# Side-chain swaps in a nanobody against a Bacillota acetyltransferase

The starting design is a nanobody (VHH) that sits against a helix and nearby loops of its target, a predicted acetyltransferase from Bacillota. Nothing here is measured: structures and effects on binding alike come from computation.

Target sequence: MIELKELSLDDKAKIYDMLHEIGPGENGFENRGYYVDNINFQDYLLGNIEMSKGVNLNPKLVPQTIYWLYMDNQPVGIGKIRDYLNCNLMISGGHIGYCIRPSKRGYGYGNTILLELLKKAKEKNITKVLITCRDYNIPSRKVIEKNGGKFQDINDHICRYWIDNL

Starting nanobody: QVQLVESGGGLVQAGGSLRLSCAASGFTSITYTIYWYRQAPGKEREWVAAILRGGNNTEYADSVKGRFTISRDNAKNTVYLQMNSLKPEDTAVYYCYVKLKRRYWGQGTQVTVSA

A model of the two together, with the target as the first chain:
Amino acid sequence: MIELKELSLDDKAKIYDMLHEIGPGENGFENRGYYVDNINFQDYLLGNIEMSKGVNLNPKLVPQTIYWLYMDNQPVGIGKIRDYLNCNLMISGGHIGYCIRPSKRGYGYGNTILLELLKKAKEKNITKVLITCRDYNIPSRKVIEKNGGKFQDINDHICRYWIDNL
Amino acid sequence: QVQLVESGGGLVQAGGSLRLSCAASGFTSITYTIYWYRQAPGKEREWVAAILRGGNNTEYADSVKGRFTISRDNAKNTVYLQMNSLKPEDTAVYYCYVKLKRRYWGQGTQVTVSA
Repeated sequence: MIELKELSLDDKAKIYDMLHEIGPGENGFENRGYYVDNINFQDYLLGNIEMSKGVNLNPKLVPQTIYWLYMDNQPVGIGKIRDYLNCNLMISGGHIGYCIRPSKRGYGYGNTILLELLKKAKEKNITKVLITCRDYNIPSRKVIEKNGGKFQDINDHICRYWIDNL
Repeated sequence: QVQLVESGGGLVQAGGSLRLSCAASGFTSITYTIYWYRQAPGKEREWVAAILRGGNNTEYADSVKGRFTISRDNAKNTVYLQMNSLKPEDTAVYYCYVKLKRRYWGQGTQVTVSA
């Protein structure tokens, strides 16, 4: 059973454990949830909900929604969708970022989470999707290309791809 | 001097309604996110609803979505929880909660829903 669930104040230990397994970030994906202890986990959830709704949002940032990919009721990955691009996101970050927890890699979940995130982005009327990754991140590049990513350029080790999400 | 005081609890039949109030003092409630939690006998305290700082954006636990409505009256510095279509499973002590520099809880108000 595949399910992409939006981050919620109901999220509990399974999500907390995944965030700590993922670590601080890799290959350009940032995981601020790694630094959060149990006492402050509710604050982490609220902060991301506020960001998704633009509540008290730093003007240099855009609204962003966090999602969890579940496989058979177990969280396997985290995804992010940004509602639109600013100058920084046009260079690095794009509309969609994702990361599969280390213990669940090698099962094709990278392809799965991108497909599900593209469906959510379409619901948000994001029909031309920018995705970026490090040029040396061959697995991520293959996932993007398999999902219709059309290569734009590489600048400072950052590849940019566009997906027509009609 | 930060204080939250819940009121409005009581005994109600299944399918009925109650409105809980959380009177805030010592801070301006619109500048903070205010939560409702509940704790049933023998269970851990669980989140119910939140009204986000700066406006009227709201969030609800799946178990109460569509039945409960959280709202805020800035003039009275008070947050409300309108509970409709109550079920016996909603029986609990209801707490309002805010985090400033510290975490503050109200003393709670008992809601009992009879079958």

Residues are numbered sequentially along each chain, not by an antibody scheme. The binder's K99 and R103, in CDR3, form salt bridges with target D43. Further along the helix, binder R53 and E59, in CDR2, pair with target E50 and K53, respectively. The binder's T33 and Y35, in CDR1, cover target L46, while its framework W47 rests on target L9 and D10.

## 1. Y35D

Binder Y35 lies against target L9 and L46. With aspartate in its place, predicted affinity decreases sharply. The variant has no reliable pose, possibly because a charge is costly to bury beside two leucines. The starting design is kept.

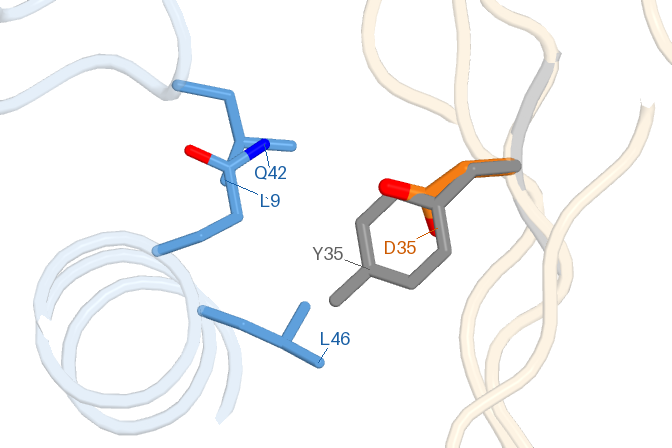
Y35D laid onto the earlier pose near target L9, Q42 and L46, with the old side chain gray, the new one orange and target residues blue. These views use one predicted model apiece and draw its polar contacts as dashes; some don't hold up in repeat predictions, and the text doesn't count them.

## 2. L52D

Binder L52, in CDR2, touches target E50. The calculation strongly disfavors aspartate here, and the swap is dropped. No dependable binding geometry emerges; repulsion between the new carboxylate and E50 is a plausible cause.

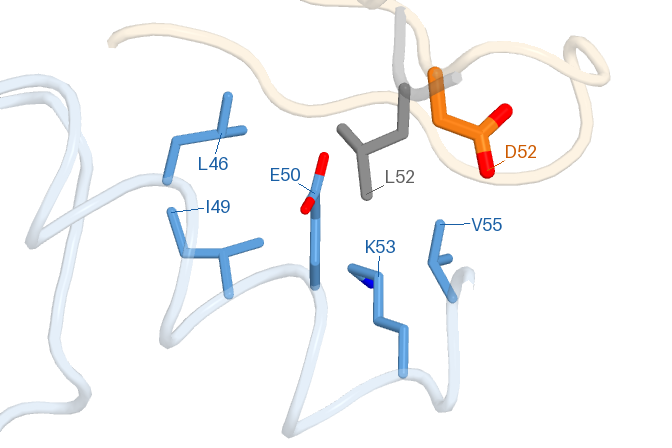
L52D laid onto the earlier pose, with target I49, E50 and K53.

## 3. Y35V

Valine replaces the binder tyrosine that contacts target L9 and L46. This variant is predicted to bind more tightly and becomes the best design so far. V35 only grazes L46, but binder W47 and Y97 gain hydrogen bonds to target D10 and D43, respectively, while binder N57 loses its packing against target K53. A smaller nonpolar side chain may let its neighbors settle into better positions.

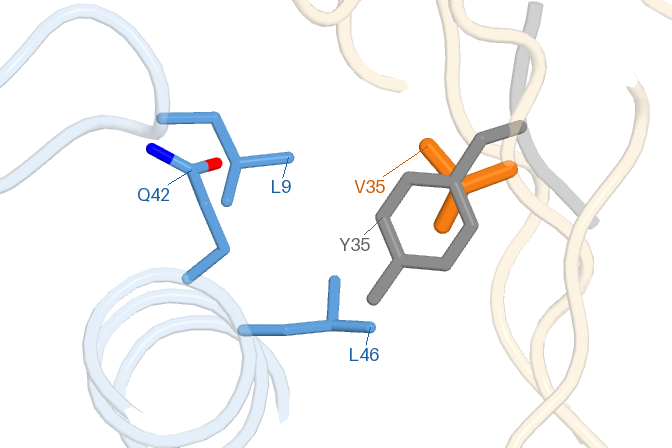
Y35V beside target L9, Q42 and L46.

## 4. R53Q+E59L+K99R

All three binder residues form salt bridges: R53 with target E50, E59 with target K53, and K99 with target D43. R53 also touches target V55 and N56, and E59 touches target I49. The combination outperforms the best design so far in silico and is carried forward with V35.

Q53 retains the V55 and N56 contacts, and L59 lies against I49, a natural nonpolar pairing. R99 hydrogen-bonds to the D43 backbone and takes over the salt bridge to E50. Arginine's long reach and multiple hydrogen-bond donors may suit this span, though the step does not separate the three contributions.

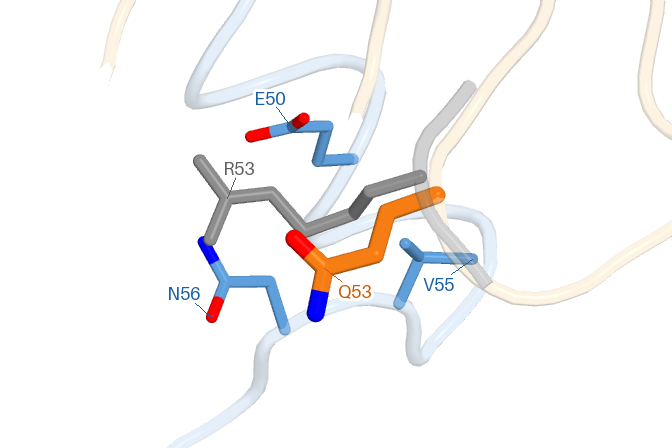
R53Q with target E50, V55 and N56.

## 5. Q53F

Binder Q53, resting on target loop residues V55 and N56, becomes phenylalanine. Predicted affinity is essentially unchanged, so glutamine stays. The ring meets the same two residues, suggesting that extra nonpolar surface adds little here.

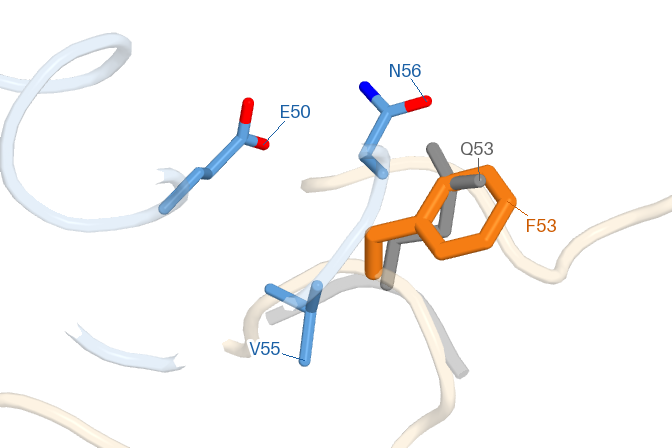
Q53F near target E50, V55 and N56.

## 6. Y97D

Binder Y97, in CDR3, hydrogen-bonds to target D43. Aspartate is expected to hurt considerably and is not adopted. D97 makes no lasting target contact, binder R99 shifts its packing from D43 to target L46 and E50, and binder R103 loses its hydrogen bond to target N40. The short acid probably both forfeits the tyrosine's bond and repels D43.

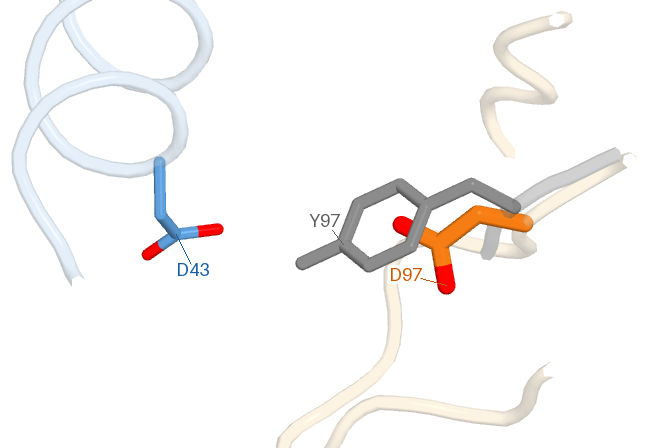
Y97D and target D43.

## 7. V35F+N57D+Y97S

In the best design so far, binder V35 contacts target L46, N57 skims target K53 and V55, and Y97 bonds to target D43. Together the swaps are heavily disfavored by the calculation and are discarded. The variant cannot be placed on the target with confidence. Renewed bulk at position 35 or loss of the tyrosine's bond could contribute, but no single swap can be blamed.

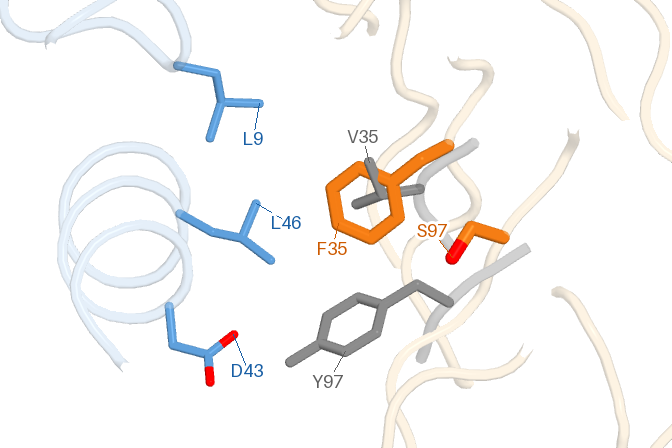
V35F and Y97S with target L9, D43 and L46.

## 8. Q53Y+Y97N+R103K

Binder Q53 touches target V55 and N56, while Y97 and R103 hydrogen-bond to target D43 and N40, respectively. The triple variant is predicted to bind more weakly and is set aside. Y53 keeps the loop contacts, N97 has no consistent partner, and K103 bonds to the target I39 backbone and leans on D43. Losing the two original hydrogen bonds may outweigh what lysine adds.

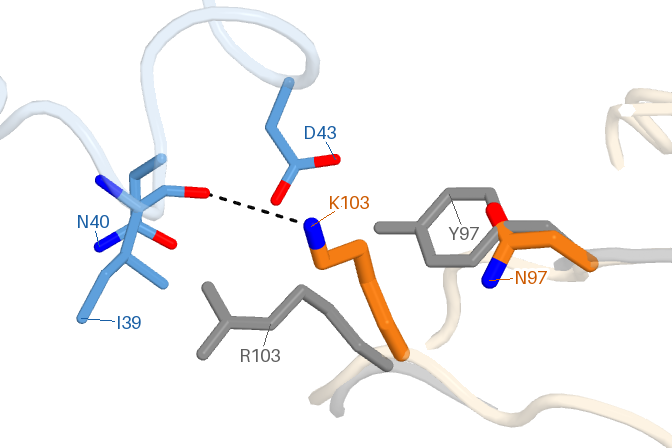
R103K and Y97N with target I39, N40 and D43.

## 9. R99Q

Binder R99 lies against target D43, bonds to its backbone and pairs with target E50. Predicted affinity decreases with glutamine, so arginine is retained. Q99 still touches D43 but makes neither polar interaction, presumably because it is shorter and uncharged.

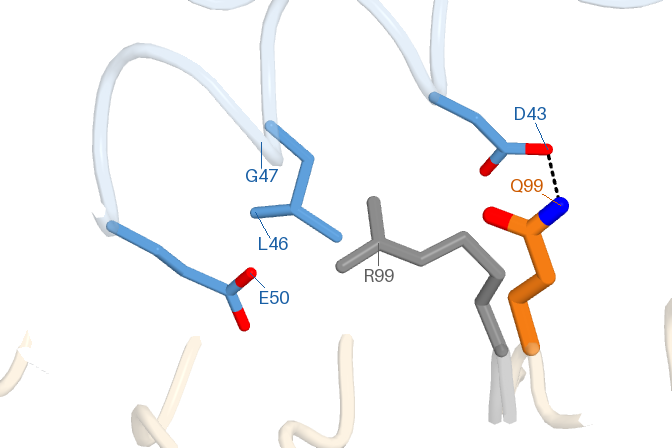
R99Q facing target D43, L46, G47 and E50.

## 10. L59V

Binder L59, which sits against target I49, is shortened to valine. The variant underperforms by a wide margin in silico, and leucine stays. V59 holds no stable contact with the target. Both side chains are nonpolar, so the likely difference is reach.

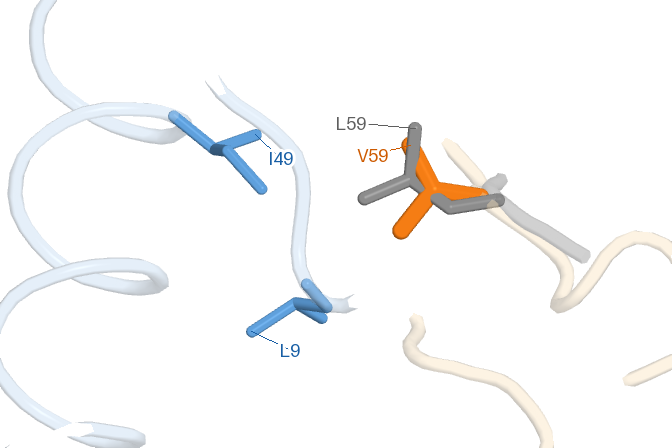
L59V near target L9 and I49.

## 11. R99S

Serine replaces the binder arginine that spans target D43 and E50. The swap is expected to hurt and is not kept. S99 hydrogen-bonds to D43, but the salt bridge to E50 is gone. A local hydrogen bond apparently cannot replace a charged side chain that engages both residues.

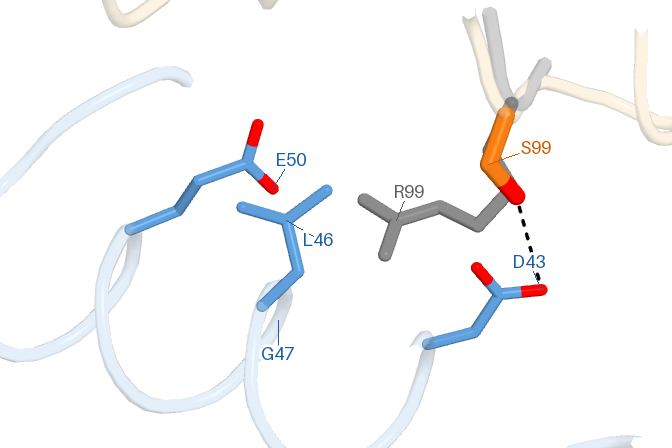
R99S with target D43, L46, G47 and E50.

## 12. Q53F+L59V+R99Y

Binder Q53 contacts target V55 and N56, L59 contacts target I49, and R99 links target D43 and E50. Predicted affinity decreases steeply, leaving the best design so far in place.

F53 keeps the loop contacts, V59 scarcely reaches I49, and Y99 touches D43 without the salt bridge. Binder L52, N57 and R103 gain contacts with target I49, K53 and I39, respectively. Since L59V alone carries a large penalty and Q53F alone is neutral, valine could account for much of the loss; tyrosine's share is unresolved.

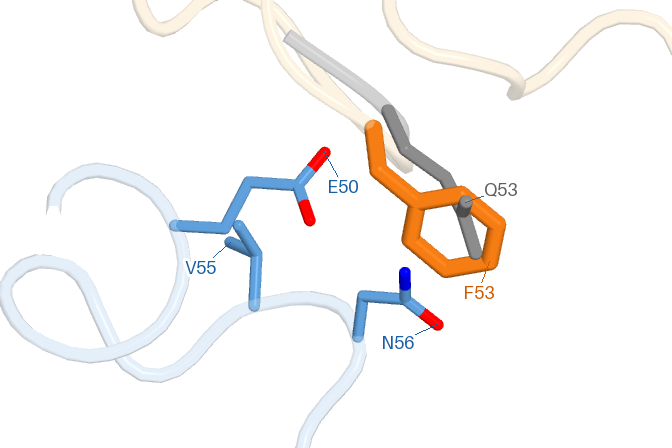
Q53F alongside target E50, V55 and N56.

## 13. T33Y+R99L+R103I

Binder T33 touches target L46 and hydrogen-bonds to target E50, R99 engages target D43 and E50, and R103 bonds to target N40. This variant is predicted to bind far more weakly and is dropped. Its placement is uncertain. Removing two positive charges from a face that meets an acidic helix may be responsible, as may crowding by the tyrosine.

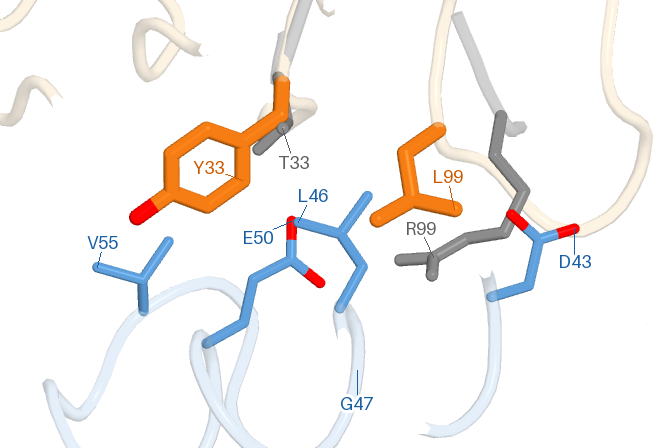
R99L and T33Y laid onto the earlier pose, with target D43, L46 and E50.

## 14. R99M

Methionine, long and flexible, replaces binder R99 opposite target D43 and E50. The calculation disfavors it, and arginine remains. M99 rests on D43 without the backbone hydrogen bond or the salt bridge. Taken with glutamine and serine, this suggests that the position benefits from charge as well as length.

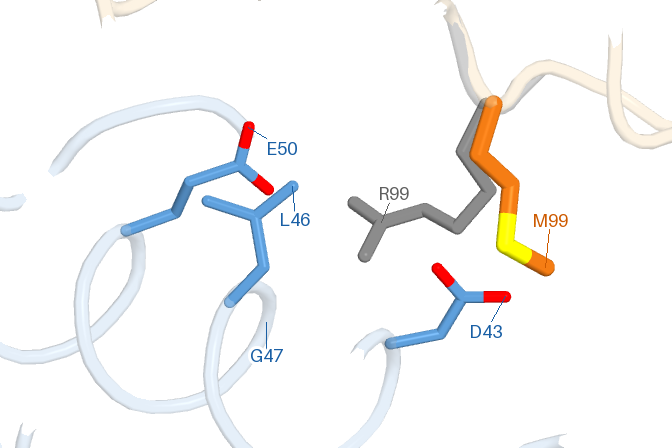
R99M opposite target D43, L46, G47 and E50.

## 15. L52Y

Binder L52, which now contacts target K53, becomes tyrosine. In silico the variant underperforms severely, and leucine is kept. No trustworthy pose is available to explain why, though the ring may be too bulky to fit against the helix.

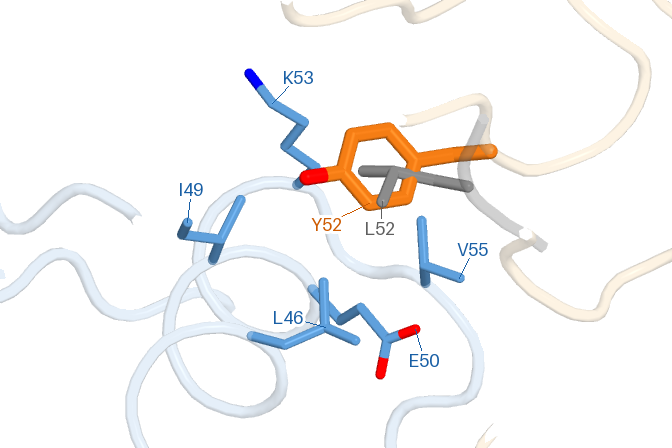
L52Y with target I49, E50, K53 and V55.

## The resulting design and what the target favors

The overall best is the design from step 4, carrying Y35V+R53Q+E59L+K99R. It is predicted to bind far more tightly than the starting nanobody, with moderate confidence in the modelled interface.

Final nanobody: QVQLVESGGGLVQAGGSLRLSCAASGFTSITYTIVWYRQAPGKEREWVAAILQGGNNTLYADSVKGRFTISRDNAKNTVYLQMNSLKPEDTAVYYCYVRLKRRYWGQGTQVTVSA

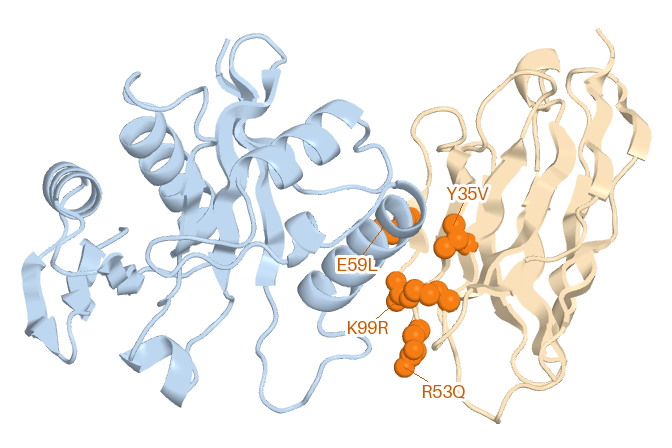
The final complex, with the target pale blue, the binder pale orange and side chains that differ from the start as orange spheres.

The predictions favor a binder that meets the target's acidic helix with hydrogen-bond donors and positive charge. Binder R99 spans target D43 and E50 and outperforms each neutral replacement tried, while Y97 adds a bond to D43. Binder T33, W47 and R103 bond to target E50, D10 and N40, respectively, though none is tested alone.

Around these, the calculation prefers aliphatic side chains of particular sizes: a compact valine at binder position 35 over target L46, a leucine at 59 long enough to reach target I49, and a leucine at 52 beside target K53. Binder position 53 is more tolerant, accepting glutamine or phenylalanine about equally. The predictions argue against aspartate at binder positions 35, 52 or 97, tyrosine at 52, shortening L59, and removing the charge at 99.